Engineer: The target is a winged helix-turn-helix domain-containing protein from Betaproteobacteria.

Target sequence: MQTIYTDTSNAAQRARLLDRLRTGPVSTFEARKNLEIMHPAGRIKELKDQGHKIEKLWVQEETETGVLHRIALYVLTGGEA

Starting minibinder: DKALEKIDKAFDEFKESFKKAFKEEGKEAAEPVLEDLIDIIVYLLGGEPVDADGFLKDVEKESKEAIKKFDDEDEIFNYLRKKFKEAFKKNLKN

Predicted structure:
């Protein structure tokens, strides 16, 4: 039996992450907070090992206090559209 | 001082995850934990007078080299804590 985000296995985490990547870029923070994946880089490495083409980009975002932060984004670029 | 504290706190928060991954699954599983740590630290240094591109380049290089060079998780983690602080100071603007 499996429920959303109660399955902490790496396979379940990879499935959630891949599904999210199909809809757009995902940040390290979004993966940790919204997908409940504490270490997204490990899951990304595993997805790349499985043949998915995922790139890491850096963008700047402004907080509500006006401070610019560099945010790492993962983007699915190939393997699965 | 406050930026260095942010780096230390991030290392403290990731210490157990790094050690667990290293001891249970090997250093190849621990390397991505360092990548996540880098992402967090770069974010935390927002607003600091640091060349973020230079800092990122330096810490990514040091992390990959430390993982390949050392086999002890405490040595890798403590070495990198020092190197991340050094990279911050090296890449300070002005």
């Amino acid at each position: 039996m499996q429920t959303i985000y109660t399955d902490t296995s790496n396979a379940a985490q990879r499935a959630r992450l891949l599904d999210r990547l199909r809809t757009g870029p995902v940040s390290t923070f979004e993966a940790r907070k919204n997908l409940e994946i504490m270490h997204p880089a490990g899951r990304i490495k595993e997805l790349k090992d499985q043949g998915h083409k995922i790139e890491k980009l850096w963008v700047q975002e402004e907080t509500e206090t006006g401070v610019l932060h560099r945010i790492a984004l993962y983007v699915l670029t190939g393997g699965e559209a | 001082d406050k930026a260095l504290e942010k780096i230390d706190k991030a290392f403290d928060e990731f210490k157990e995850s790094f050690k667990k991954a290293f001891k249970e699954e090997g250093k190849e599983a621990a390397e991505p934990v360092l990548e996540d740590l880098i992402d967090i630290i770069v974010y935390l240094l927002g607003g600091e007078p640091v060349d973020a591109d230079g800092f990122l380049k330096d810490v990514e290089k040091e992390s990959k080299e430390a993982i390949k060079k050392f086999d002890d998780e405490d040595e890798i983690f403590n070495y990198l804590r020092k190197k991340f602080k050094e990279a911050f100071k090296k890449n300070l603007k002005n």

Analyst: Every structure and outcome here is computed by prediction, with no measurement of binding behind it.

Engineer: What does S17P/I40R/Y43F/G47N do to the starting binder?

Analyst: It is predicted to be damaging. In the binder's first helix, Pro17 loses serine's hydrogen bond to target His39. In the second, Arg40 gives up isoleucine's contacts with target Phe29 and Arg32, perhaps repelled by the latter. Phe43 keeps its backbone hydrogen bond to target His69 but leaves Phe29, while loop residue Asn47 meets target Val67. No single edit can be blamed, and the starting design remains the parent.

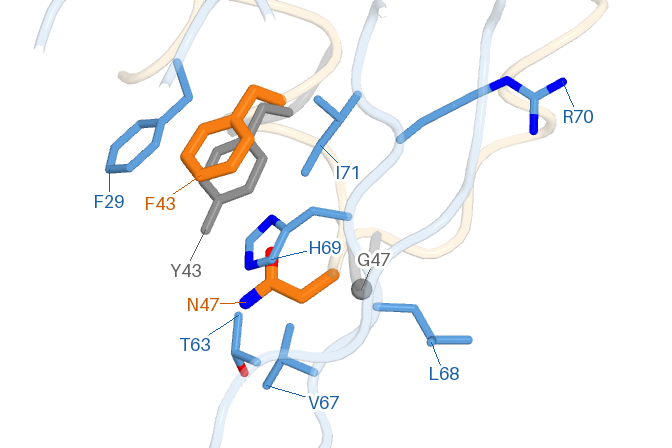
Y43F and G47N near target Val67, His69 and Ile71, with old side chains gray, new ones orange and target residues blue. These views use one predicted model apiece and draw its polar contacts as dashes; the text goes by what most predictions agree on, which may be fewer bonds.

Engineer: How about V33I/D36A/Y43R/A52G?

Analyst: The predicted effect is strongly negative, and the mutant cannot be placed reliably. In the parent, Val33 and Asp36 of helix 2 lie against target His39, and Asp36 hydrogen-bonds to the backbone of target Ala41, which an alanine side chain cannot do. Replacing Tyr43 and helix 3's Ala52 also risks their contacts with target Ile71 and Arg70, respectively.

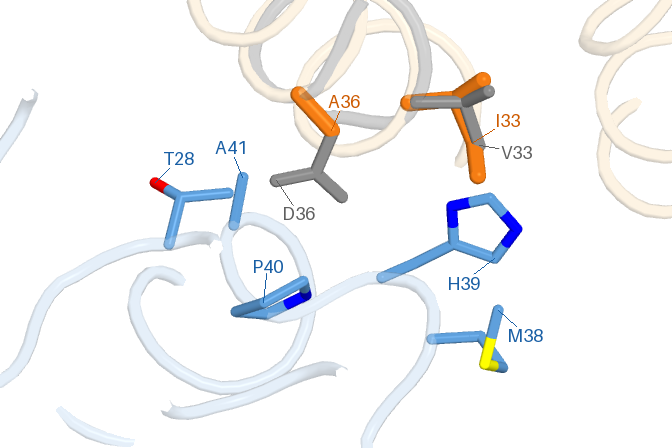
D36A and V33I, overlaid on the parent's pose, near target His39, Pro40 and Ala41.

Engineer: And P32L/S63T?

Analyst: It is predicted to be tolerated, without a gain, so the parent stays. Leu32 in helix 2 keeps proline's contacts with target Ala41 and Gly42 and also reaches Lys45, while binder Phe14 loses touch with target His39. Position 63, in helix 3, has no lasting target contact either way.

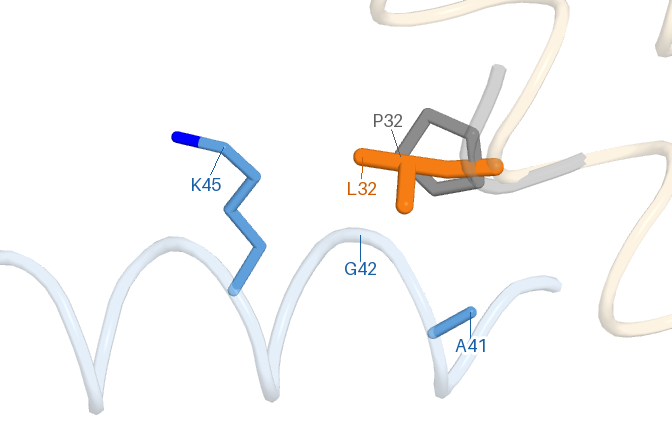
P32L beside target Ala41, Gly42 and Lys45.

Engineer: What happens with P32V/E35K/I40L/D53Y?

Analyst: This mutant is inferior by the score. Binder Glu35 in helix 2 and Asp53 in helix 3 formed salt bridges with target Lys56 and Arg70. Now Lys35 disengages, and Tyr53 merely rests against Arg70. Val32 retains only target Ala41, and Leu40 just grazes target Arg32. Losing acids opposite basic residues is a plausible cause, though the edits are not separated.

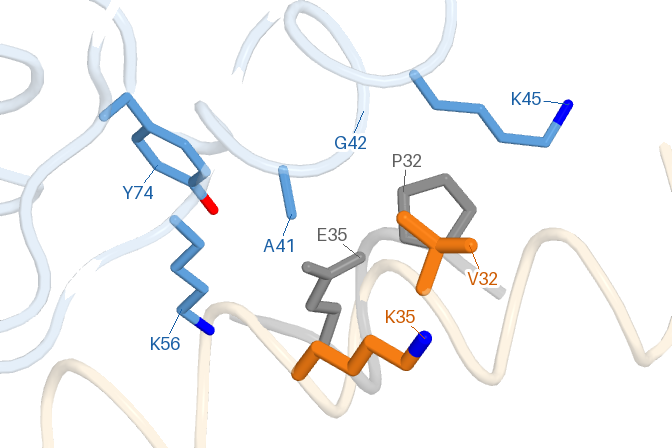
P32V and E35K near target Ala41, Gly42 and Lys56.

Engineer: What is the outcome for D36E/L56F?

Analyst: It is expected to hurt badly. Binder Glu36 keeps aspartate's contacts and even adds a salt bridge to target Arg32, while Phe56 in helix 3 meets target Trp58 as leucine did. However, binder Phe14 and Ser17 both lose target His39. The larger side chains may nudge helix 1 away, so a new salt bridge need not mean a better design.

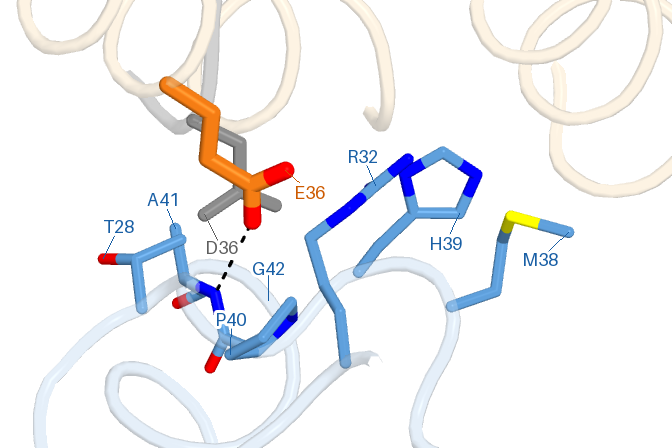
D36E among target Arg32, His39 and Ala41.

Engineer: And E35Y/D36E/D39P/Y43T, all in helix 2?

Analyst: That is computed to be highly unfavorable, with no trustworthy arrangement of the complex. The binder gives up both acids that paired with target Lys56, Glu35 and Asp39, plus the ring that lay against target His69 and Ile71. Proline also lacks the amide hydrogen a helix needs, so Pro39 may distort the binding surface.

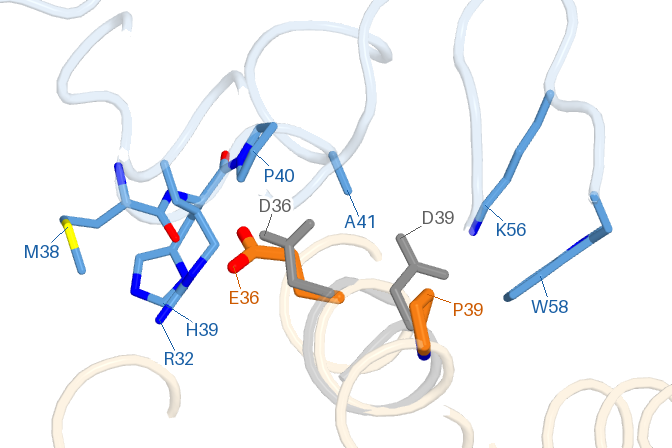
D36E and D39P, superposed on the parent's pose, near target His39, Ala41 and Lys56.

Engineer: How does D36L/L56R fare?

Analyst: It is far inferior by the score, and its placement is too uncertain to read contacts from. The binder's Leu36 side chain cannot reproduce aspartate's hydrogen bond to the target Ala41 backbone. Arg56 puts a positive charge where leucine met target Trp58, on an already basic surface. Either could be responsible.

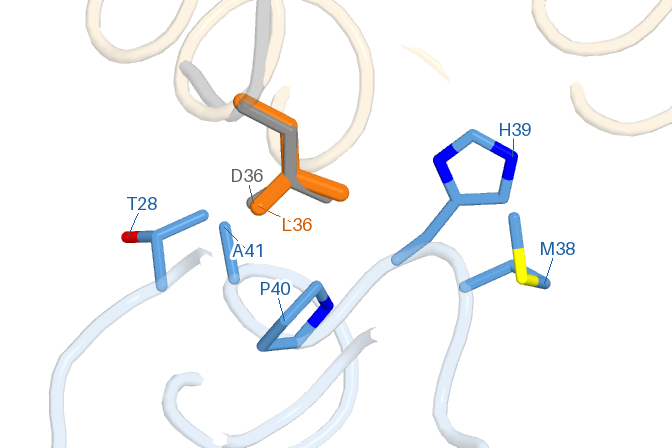
D36L, set onto the parent's pose, near target His39, Pro40 and Ala41.

Engineer: What about E35D/G46L?

Analyst: The predicted effect is negative. The binder's shorter Asp35 hardly reaches target Ala41 and Lys56. In the loop after helix 2, Leu46 presses against target His69, which glycine only brushed, and binder Tyr43 loses both its packing and its backbone hydrogen bond there. Binder Glu48 gains a backbone bond with target Leu68, suggesting that the added bulk shifts how the loop meets this strand.

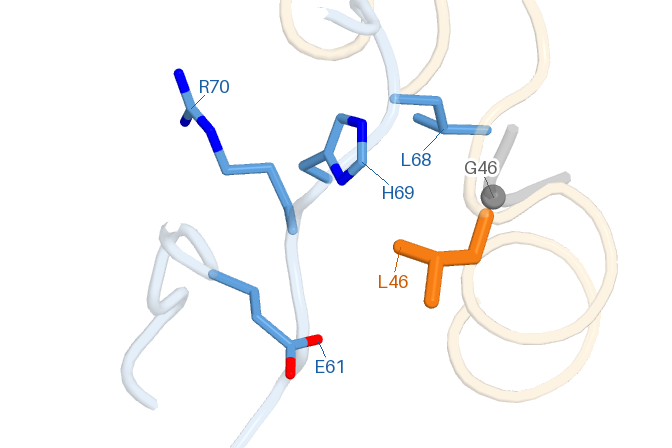
G46L near target Leu68, His69 and Arg70, with the old binder laid onto the new pose.

Engineer: And D39T/V42F?

Analyst: It is computed to be unfavorable. Binder Asp39 hydrogen-bonded to target Thr28 and formed a salt bridge with Lys56. Thr39 still touches Thr28 and Ala72 and adds Trp58, but offers only a neutral hydrogen bond to Lys56. One helical turn along, Phe42 contacts target Trp58 and Arg70 as valine did. The lost charge pair or the extra bulk may outweigh a new salt bridge between binder Glu13 and target Arg32.

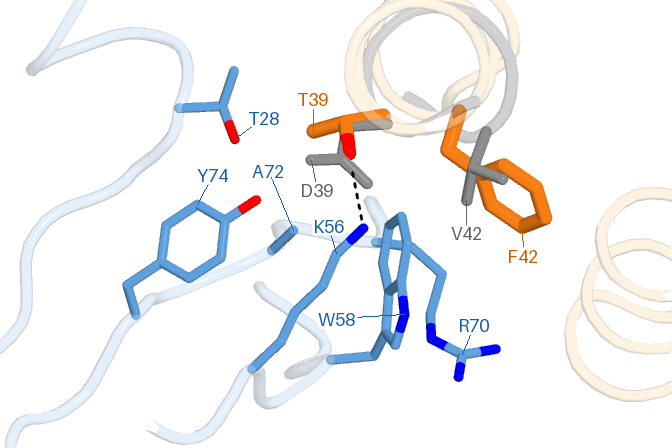
D39T and V42F facing target Thr28, Lys56, Trp58 and Arg70.

Engineer: What comes of D36Q/Y43W?

Analyst: This pair is expected to hurt. Binder Gln36 keeps the backbone bond to target Ala41, though its packing moves from Ala41 to Pro40, and Trp43 preserves tyrosine's contacts. Binder Asp39 gains a hydrogen bond to target Tyr74 but sits less closely against Thr28. With so much retained, the contacts give no clear explanation.

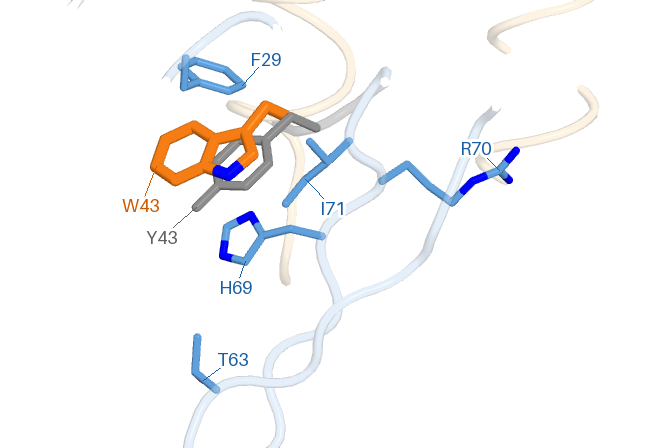
Y43W beside target Phe29, His69 and Ile71.

Engineer: How about P32L/L56I/D74V/F88Y?

Analyst: It is predicted to be advantageous and becomes the parent, carrying all four edits forward. Binder Leu32 again reaches target Lys45, and Ile56 keeps leucine's hydrophobic contact with target Trp58. Val74 and Tyr88, in helix 4, form no stable target contact, and binder Phe14 and Ser17 stop packing against target His39. P32L brought no gain when paired with S63T, so the other edits may matter, but none is isolated.

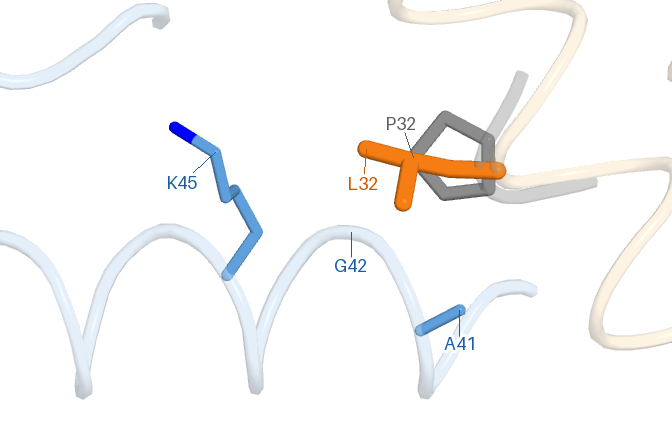
P32L next to target Ala41, Gly42 and Lys45.

Engineer: On this parent, what does E25D/E60M do?

Analyst: The predicted effect is neutral, and neither edit is kept. Binder position 25, in helix 1, has no persistent target contact with either acid. Glu60 in helix 3 only skimmed target Trp58, and methionine does not engage it, so little was at stake.

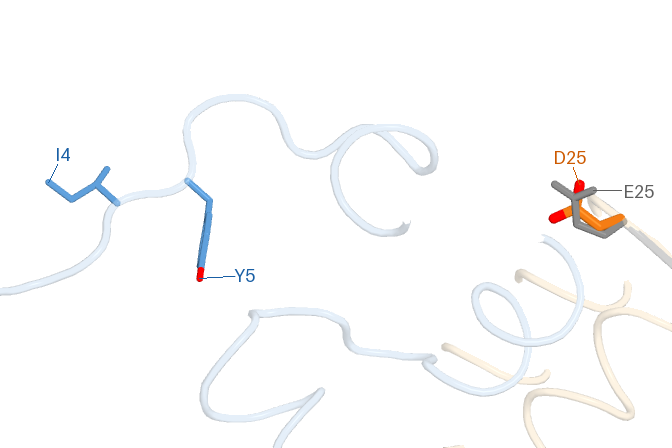
E25D with target Ile4 and Tyr5.

Engineer: And E35Q/Y43F?

Analyst: It is level with the parent by the score, so the parent stands. Binder Gln35 loses the salt bridge to target Lys56, suggesting that this pairing is dispensable while Asp39 supplies another. Phe43 retains contact with target Phe29, His69 and Ile71, along with the backbone hydrogen bond, so tyrosine's hydroxyl appears unnecessary.

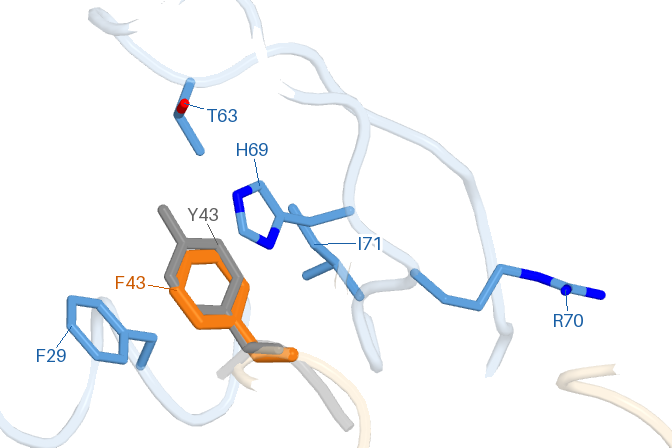
Y43F against target Phe29, His69 and Ile71.

Engineer: What about D39R/A52L?

Analyst: That is predicted to be damaging. Binder Arg39 touches target Trp58 and Ala72 and hydrogen-bonds to Tyr74, but it loses Thr28 and places a positive charge beside Lys56, where aspartate formed a salt bridge. Leu52 meets target Arg70 as alanine did. Repulsion is the likelier cause, although leucine's bulk may contribute.

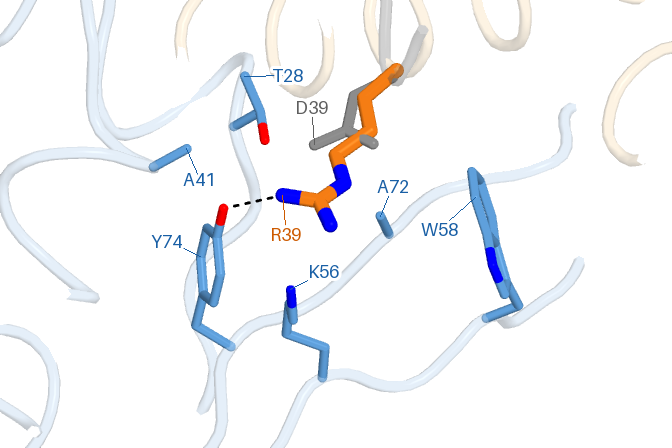
D39R near target Lys56, Trp58, Ala72 and Tyr74.

Engineer: How does E25Y/L32P compare?

Analyst: It is computed to make no real difference, leaving the parent in place. Binder Tyr25, like glutamate, makes no regular target contact. Restoring Pro32 drops target Lys45 but keeps Ala41 and Gly42, again suggesting that leucine's extra reach matters little. Elsewhere, binder Ile38 gains target Trp58 and Phe14 loses target Arg32.

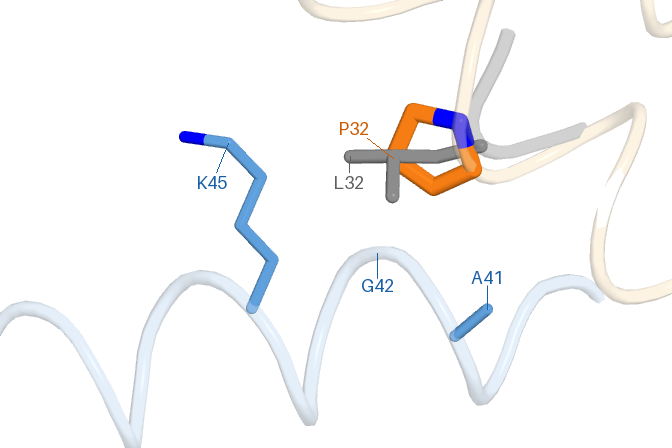
L32P beside target Ala41, Gly42 and Lys45.

Engineer: And D1S/E5K?

Analyst: This mutant is superior by the score, and both edits are kept. They remove negative charge at the binder's N-terminus and early in helix 1. Neither position holds a target contact before or after, so the contacts do not explain the gain. An effect on the binder's own helix is possible.

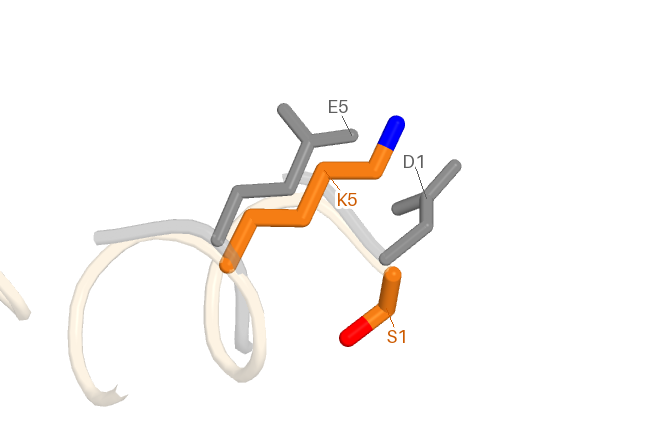
D1S and E5K, with no target residue near enough to be drawn.

Engineer: Which design is best overall?

Analyst: That last mutant, which carries D1S/E5K/P32L/L56I/D74V/F88Y. It is far superior to the start by the score, and its interface is predicted with confidence.

Final sequence: SKALKKIDKAFDEFKESFKKAFKEEGKEAAELVLEDLIDIIVYLLGGEPVDADGFIKDVEKESKEAIKKFDDEVEIFNYLRKKFKEAYKKNLKN

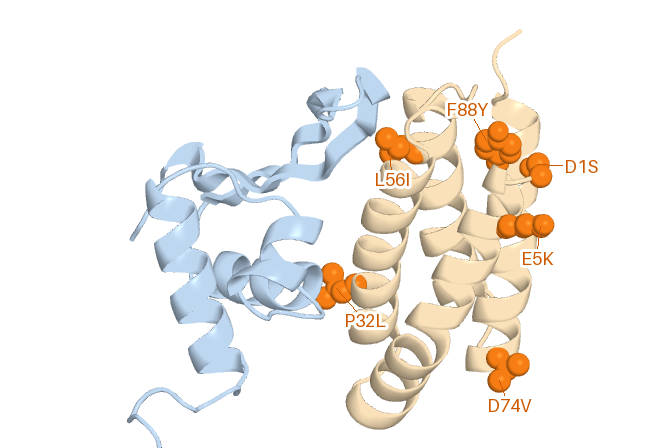
The final complex, with the target pale blue, the binder pale orange and side chains that differ from the start as orange spheres.

Engineer: What does this target want from a binder?

Analyst: The predictions favor an acidic helix 2, supported by helix 3. Keep binder Asp36 against target His39 and the Ala41 backbone, and Asp39 between target Thr28 and Lys56. Every mutant changing either fared worse, though always with other edits present. Binder Asp53 pairs with target Arg70, while position 35 accepts glutamate or glutamine.

They also favor modest hydrophobic side chains around target Trp58 and Arg70: binder Val42, Ala52, and isoleucine or leucine at 56. Binder position 43 suits tyrosine or phenylalanine against target His69 and Ile71, and position 32 takes leucine or proline over target Ala41 and Gly42. Binder Phe14 rests against target Arg32, and Gly47 forms a backbone hydrogen bond with target Leu68.

The predictions argue against positive charges facing the target's basic residues, proline within the contacting stretches of helix beyond position 32, and extra bulk near target Trp58 or at binder Gly46. Positions away from the interface deserve attention too, since both predicted gains included edits there.